# Redesigning a nanobody against a D-alanyl-D-alanine dipeptidase

A tryptophan on a β-strand marks this site on the D-alanyl-D-alanine dipeptidase of Nocardiopsis, offering a broad ring for packing and an NH for hydrogen bonding. The binder was a nanobody, numbered sequentially along its chain.

Target sequence: MALEQAFKARQLLTYREGNTLVVNDPYLRQRVDVTCNEAWFCWPSPAGEPKFVDRHSPGDAVDQIIRQYAGIYMEDR

Starting nanobody: QVQLVESGGGSVQAGGSLRLSCAASGYTSSISVFGWFRQAPGKEREGVAALLTDANTTYYADSVKGRFTVSLDNAKNTVYLQMNSLKPEDTALYYCAANSRSSGSYTFNNVFRYWGQGTQVTVSA

Backbone model:
Amino acid sequence: MALEQAFKARQLLTYREGNTLVVNDPYLRQRVDVTCNEAWFCWPSPAGEPKFVDRHSPGDAVDQIIRQYAGIYMEDR
Amino acid sequence: QVQLVESGGGSVQAGGSLRLSCAASGYTSSISVFGWFRQAPGKEREGVAALLTDANTTYYADSVKGRFTVSLDNAKNTVYLQMNSLKPEDTALYYCAANSRSSGSYTFNNVFRYWGQGTQVTVSA
């Protein structure tokens, strides 16, 4: 699955629960549940608001999840 | 193009229930997400619930979790909002919203392209 591979490339731990990709890595401060349909990857922001990324852009979804959950300083090597 | 028409609004006492309906017409097979929003006088419009089609994944605002349920009848192209345990704070104009597939990324407040005219819900103490 392209989304799982995109998270793996960023060294973030994931597993599946049915149709949900669970991103549960200490780097993100809390668990993130990512669902999808034919059009969207969808997940809650830390405030609970759903976010949507085009199904063809898994890298963008991963980048946003990291930014929203791990903070702005992900470039510290 | 998609058109959305809400119905089922009305007046009810606190603790009561209402079921809102939103009938979609036009290019309905392309719809990928539905949402319900509400706006009370003098307040900003807020998202209430969303449903991803096919996956049937739902999202709810914290203020309505456990009380409201969104569902979809694909055969009728109609999305519903079942509202239970209503409170005076739920009084608002309720809007149905939808979108098709789009490239890019979006928030709950900007993923929706198509909007209904709204149906009034009034909850008295």

All structures and binding changes here came from a model's predictions, and none was measured. Each round mutated the incumbent, the best design so far, and was compared with it.

## Round 1: V33I, S105D and F108V

Together, these mutations brought a large predicted loss. Val33 in CDR1 had packed on target Phe52. In CDR3, Ser105 had hydrogen-bonded to target Gln64, and Phe108 had lain against target Glu49 and Pro50. The variant had no reliable pose, and the three effects could not be separated.

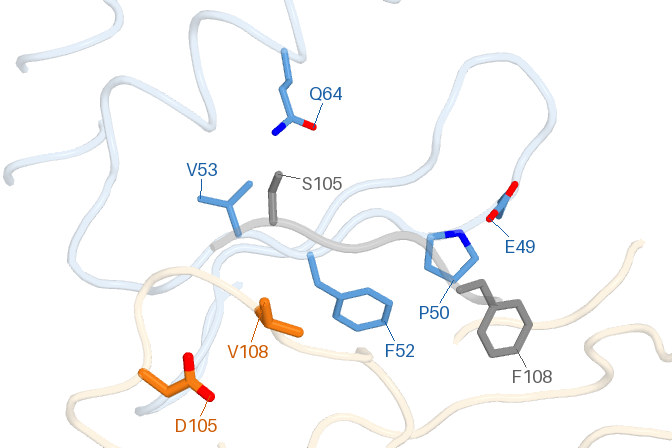
F108V and S105D on the earlier pose near target Glu49, Pro50 and Gln64, with old side chains gray, new ones orange and target residues blue. In every panel, a dashed line is a polar contact in that particular model; a bond that most other predictions lack is treated as absent in the text.

## Round 2: Y59I and S102K

The predicted loss was large, and the binder's placement uncertain. Tyr59 in CDR2 had packed on target Cys42 and Pro50 and hydrogen-bonded to Thr35 and the Cys42 backbone. Isoleucine lacks both its ring and its hydroxyl. Lysine, meanwhile, put a long, charged chain where the binder's Ser102 had rested on target Trp40.

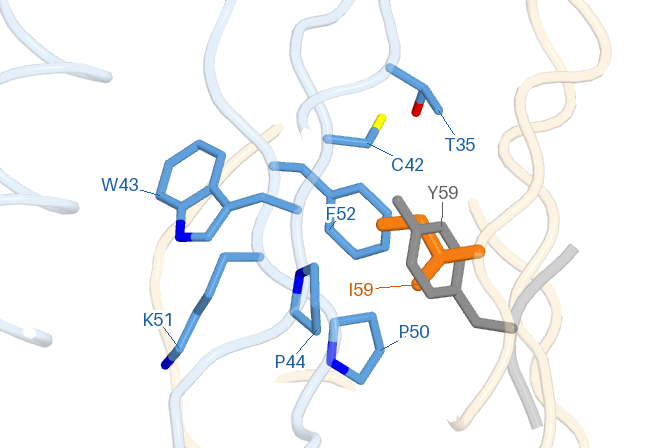
Y59I beside target Thr35, Cys42 and Pro50.

## Round 3: A55L

A55L gave a predicted loss. Ala55 in CDR2 had only grazed the target, whereas leucine packed on its Asn19 and Asn37. The binder's Asp54 gained hydrogen bonds, but its Thr53 lost a backbone bond to Asn37. Hydrophobic bulk may have suited these polar amides poorly.

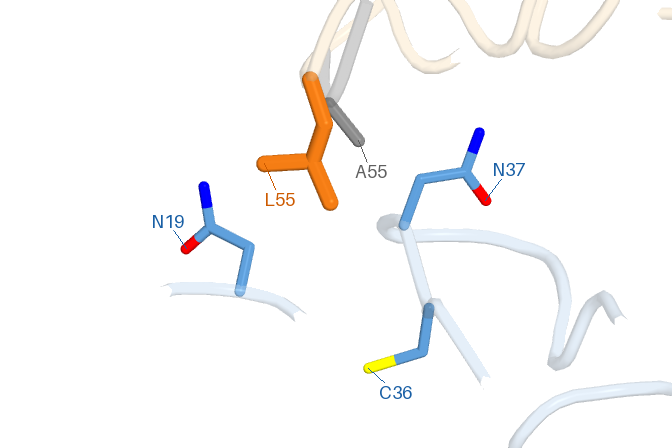
A55L near target Asn19, Cys36 and Asn37.

## Round 4: S102R and G104L

This CDR3 pair produced a large predicted loss, with no dependable pose. Ser102 had touched target Trp40, and Gly104 had bonded backbone to backbone with target Asp54. Two long side chains may have crowded this close approach.

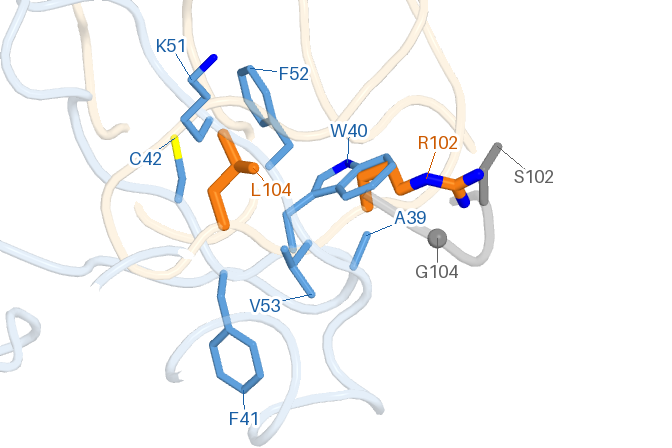
G104L and S102R on the earlier pose near target Trp40, Phe52 and Val53.

## Round 5: S105F and Y106E

A large predicted loss followed, and the model could not place the binder confidently. Phenylalanine could not keep Ser105's side-chain hydrogen bonding near target Gln64. Tyr106 had packed on target Trp40 while bonding to the Phe52 backbone, and glutamate offered that aromatic patch a charge instead of a ring.

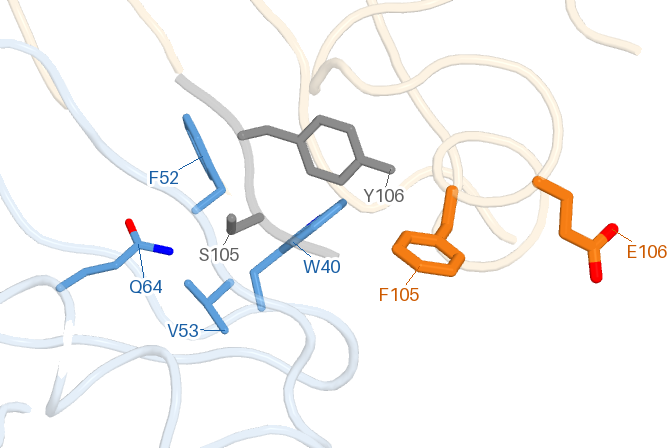
S105F and Y106E on the earlier pose near target Trp40, Phe52 and Gln64.

## Round 6: S102G and S103R

These mutations yielded a predicted gain and entered the incumbent. Gly102 only brushed target Trp40, where serine had packed, and Arg103, like its predecessor, scarcely reached target Asp54. The contacts did not explain the gain, though glycine may have eased the CDR3 turn, or arginine may have complemented the nearby negative charge.

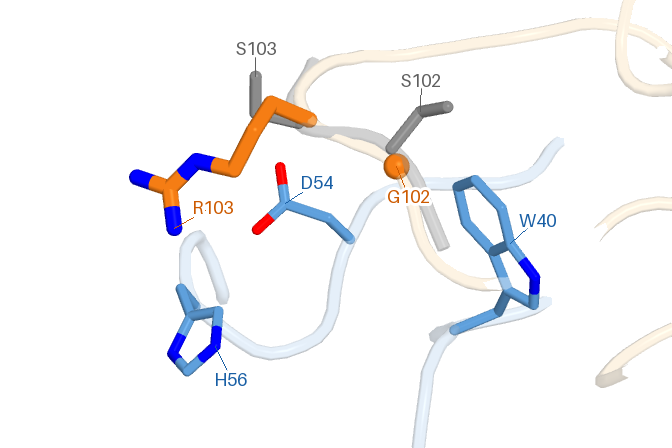
S102G and S103R near target Trp40, Asp54 and His56.

## Round 7: V33Y

V33Y alone caused a large predicted loss and left no trustworthy pose. Valine had fitted against target Phe52, and the space probably could not take a much larger side chain.

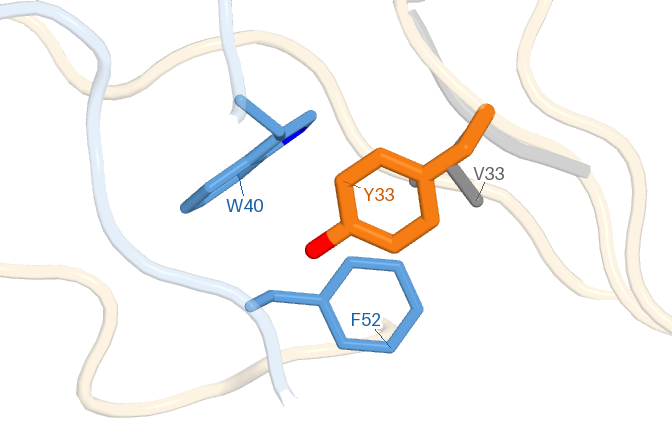
V33Y on the earlier pose near target Trp40 and Phe52.

## Round 8: T107V

The result was a large predicted loss, without a settled pose. Thr107 in CDR3 had only skimmed the target from Glu49 to Phe52, so its contacts offered little explanation. Valine has nearly the same shape, suggesting that the hydroxyl mattered, perhaps to the loop's conformation.

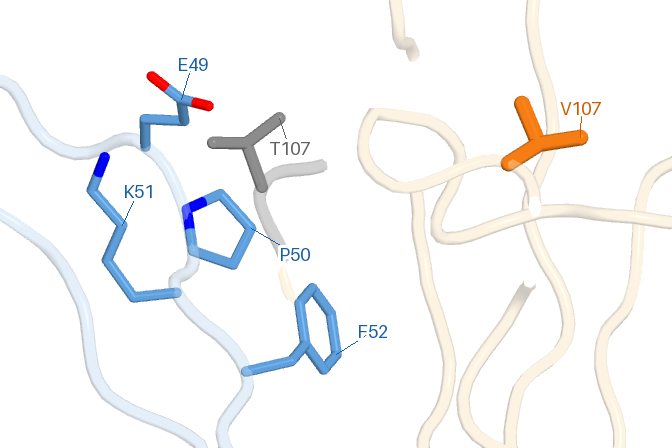
T107V on the earlier pose beside target Glu49, Pro50, Lys51 and Phe52.

## Round 9: Y59R and T107I

The model returned a large predicted loss and no convincing pose. The incumbent's Tyr59 had lain on target Cys42, Trp43, Pro44 and Pro50, a largely nonpolar surface ill suited to arginine's charge. Isoleucine also removed the hydroxyl at binder position 107, which by analogy with round 8 might have been enough.

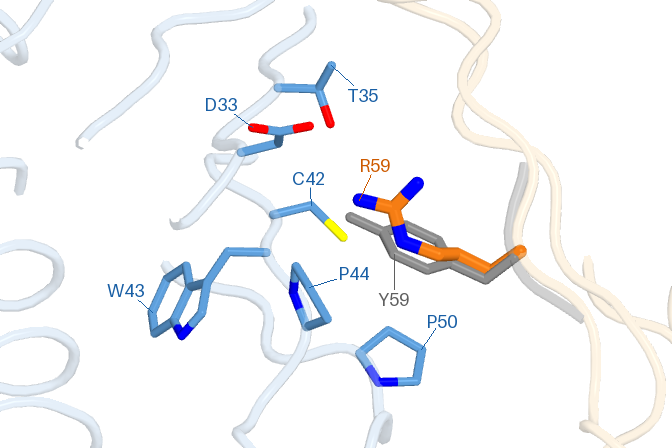
Y59R on the earlier pose near target Cys42, Trp43, Pro44 and Pro50.

## Round 10: N99V

N99V delivered a predicted gain and was carried forward. Both side chains made only glancing contact with target Trp40, so valine may have acted by shaping the base of CDR3. The binder's Asp54 gained hydrogen bonds to target Asn37 and the Glu38 backbone, but these had also accompanied the loss in round 3 and were an incomplete explanation.

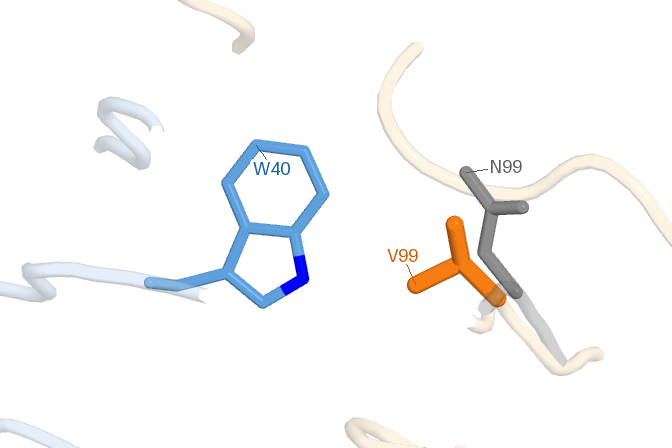
N99V near target Trp40.

## Round 11: D54G and V111A

Shortening these two side chains led to a predicted loss. The binder's Asp54 had bonded to target Asn37 and the Glu38 backbone, whereas glycine made no lasting contact. In CDR3, Ala111 still reached target Phe52 but lost valine's packing on Trp40. Either cost could have outweighed relieving the charge repulsion with Glu38.

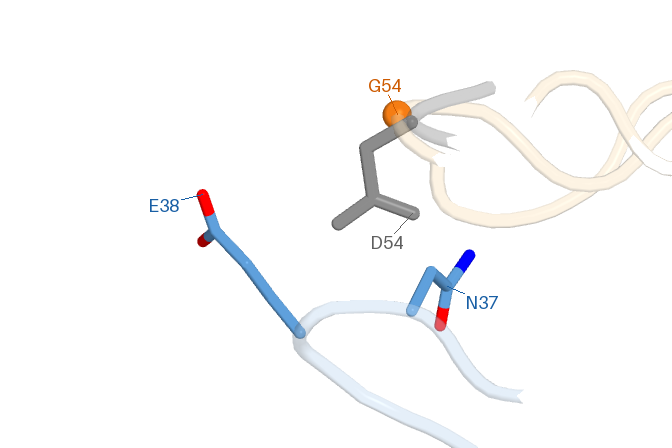
The binder's D54G near target Asn37 and Glu38.

## Round 12: Y59F and G104R

Here the predicted loss was large, and the pose unresolved. Phenylalanine retained the ring that had packed on target Cys42, Pro44 and Pro50, dropping only the hydroxyl. Arginine at Gly104, whose backbone had bonded to target Asp54, was the more drastic change, though neither was tested alone.

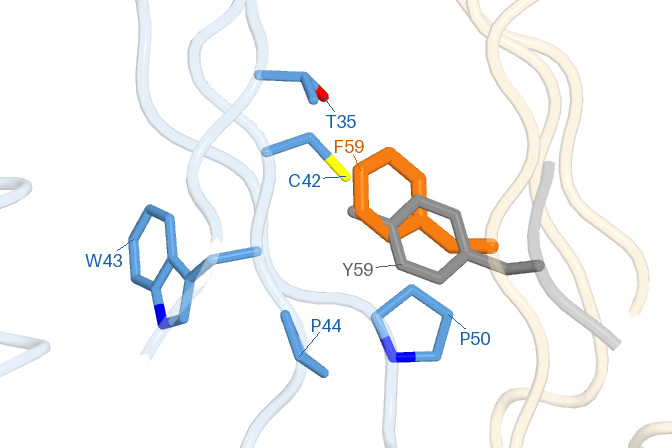
Y59F near target Thr35, Cys42, Pro44 and Pro50.

## Round 13: Y59L and G104H

The combination showed a large predicted loss, with the binder docked differently. Leu59 lay on target Trp40 and Phe52 through Asp54, away from tyrosine's proline patch. His104 bonded to the backbone of target Gly48 in place of Asp54. The original fit probably depended on the tyrosine, the glycine or both.

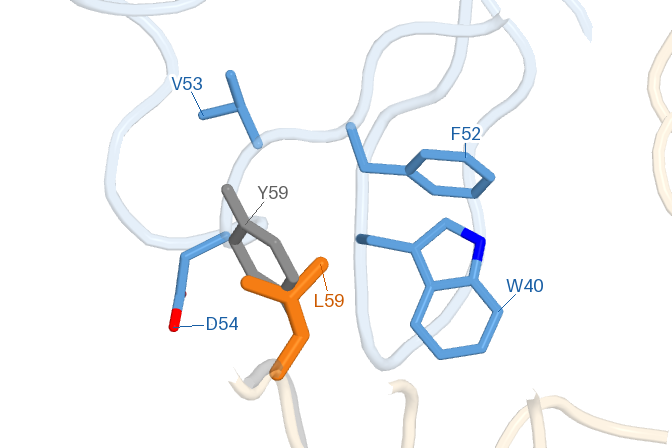
Y59L near target Trp40, Phe52, Val53 and Asp54, with the old binder laid onto the new pose.

## Round 14: S105D

On its own, S105D registered a predicted loss. Aspartate kept serine's contact with target Val53 and hydrogen bond to Gln64, and added packing on Gln64. The contacts thus left the loss unexplained, although partly burying a charge may have been costly.

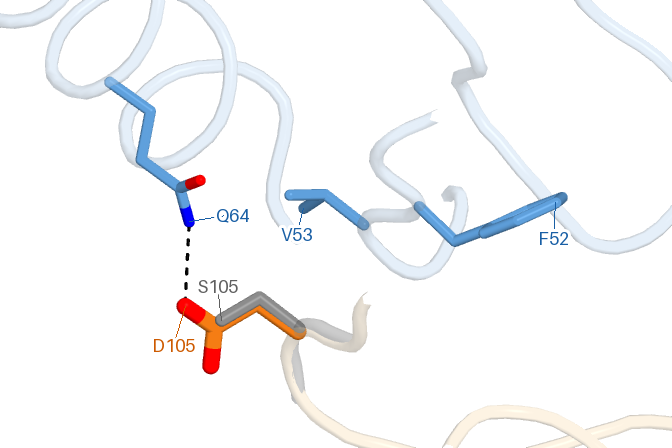
S105D near target Phe52, Val53 and Gln64.

## Round 15: S32T, T53V and V111I

A predicted gain made this variant the incumbent. Thr32 in CDR1 kept serine's bonds to target Asn37 and Trp40 and added packing on Ala39. Val53 in CDR2 restored a backbone bond to Asn37, while Ile111 continued to cover Trp40 and Phe52. The binder's Val33 also reached Trp40 and its Ala55 bonded to Asn19, though its Asp54 let go of Asn37. These modest changes may have tightened the fit, but none could be credited alone.

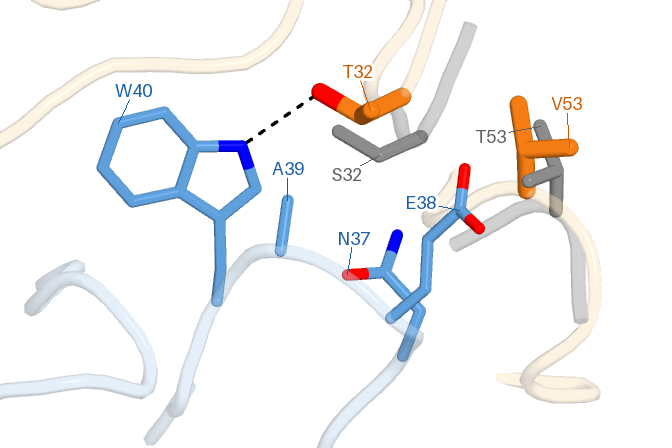
S32T and T53V near target Asn37, Glu38, Ala39 and Trp40.

## Round 16: V33W

V33W incurred a large predicted loss. Tryptophan kept valine's contacts with target Trp40 and Phe52 and added Cys42, but the pose shifted. The binder's Leu52 lost Cys42, and its Ala55 lost Asn19 and Asn37. As with tyrosine, the ring was probably too bulky.

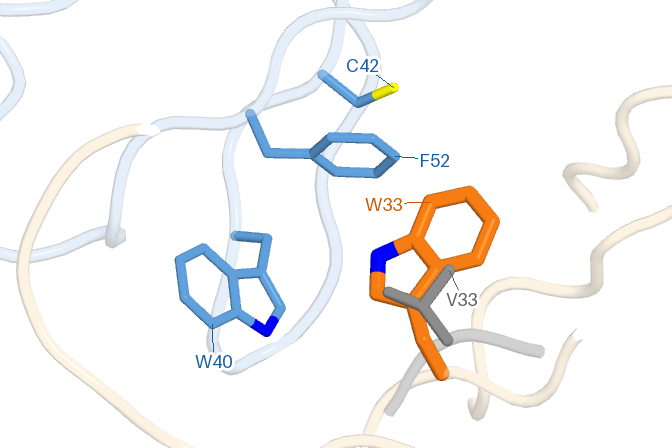
V33W near target Trp40, Cys42 and Phe52.

## The final design

The best design came from round 15 and carried S32T, T53V, N99V, S102G, S103R and V111I. It showed a large predicted gain over the start, with a confidently modelled interface.

Final nanobody: QVQLVESGGGSVQAGGSLRLSCAASGYTSSITVFGWFRQAPGKEREGVAALLVDANTTYYADSVKGRFTVSLDNAKNTVYLQMNSLKPEDTALYYCAAVSRGRGSYTFNNIFRYWGQGTQVTVSA

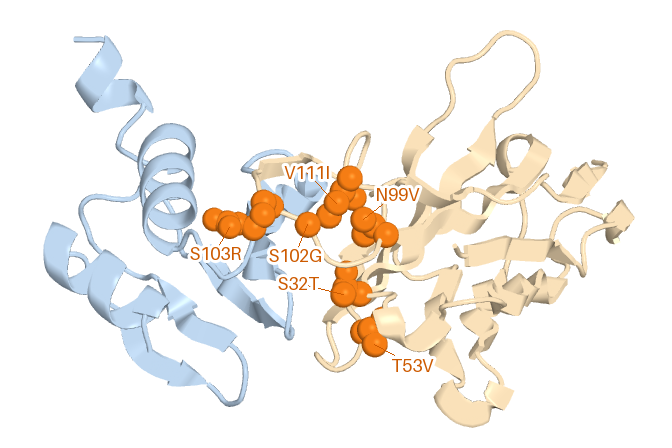
The final complex, with the target pale blue, the binder pale orange and the changed side chains as orange spheres.

## What this target wants

The predictions favored close nonpolar packing around target Trp40 and Phe52, supplied by the binder's Val33, Leu52, Tyr106 and Ile111. Binder Tyr59 and Phe108 laid rings on the neighboring proline-rich surface, and Gly104, Tyr106 and Phe108 bonded to the target's backbone. Every variant replacing Tyr59 or Gly104 fared badly, although each carried another mutation.

At the rim, the favored design used small polar side chains: Thr32 for target Trp40 and Ser105 for target Gln64. Its Arg101 and Arg103 formed salt bridges with target Glu38 and Asp54, respectively. Valine at binder position 99 was preferred to asparagine despite little direct contact.

The predictions argued against large rings at binder position 33, leucine at 55, aspartate at 105 and loss of the hydroxyl at 107. Extra contacts alone did not ensure a predicted gain.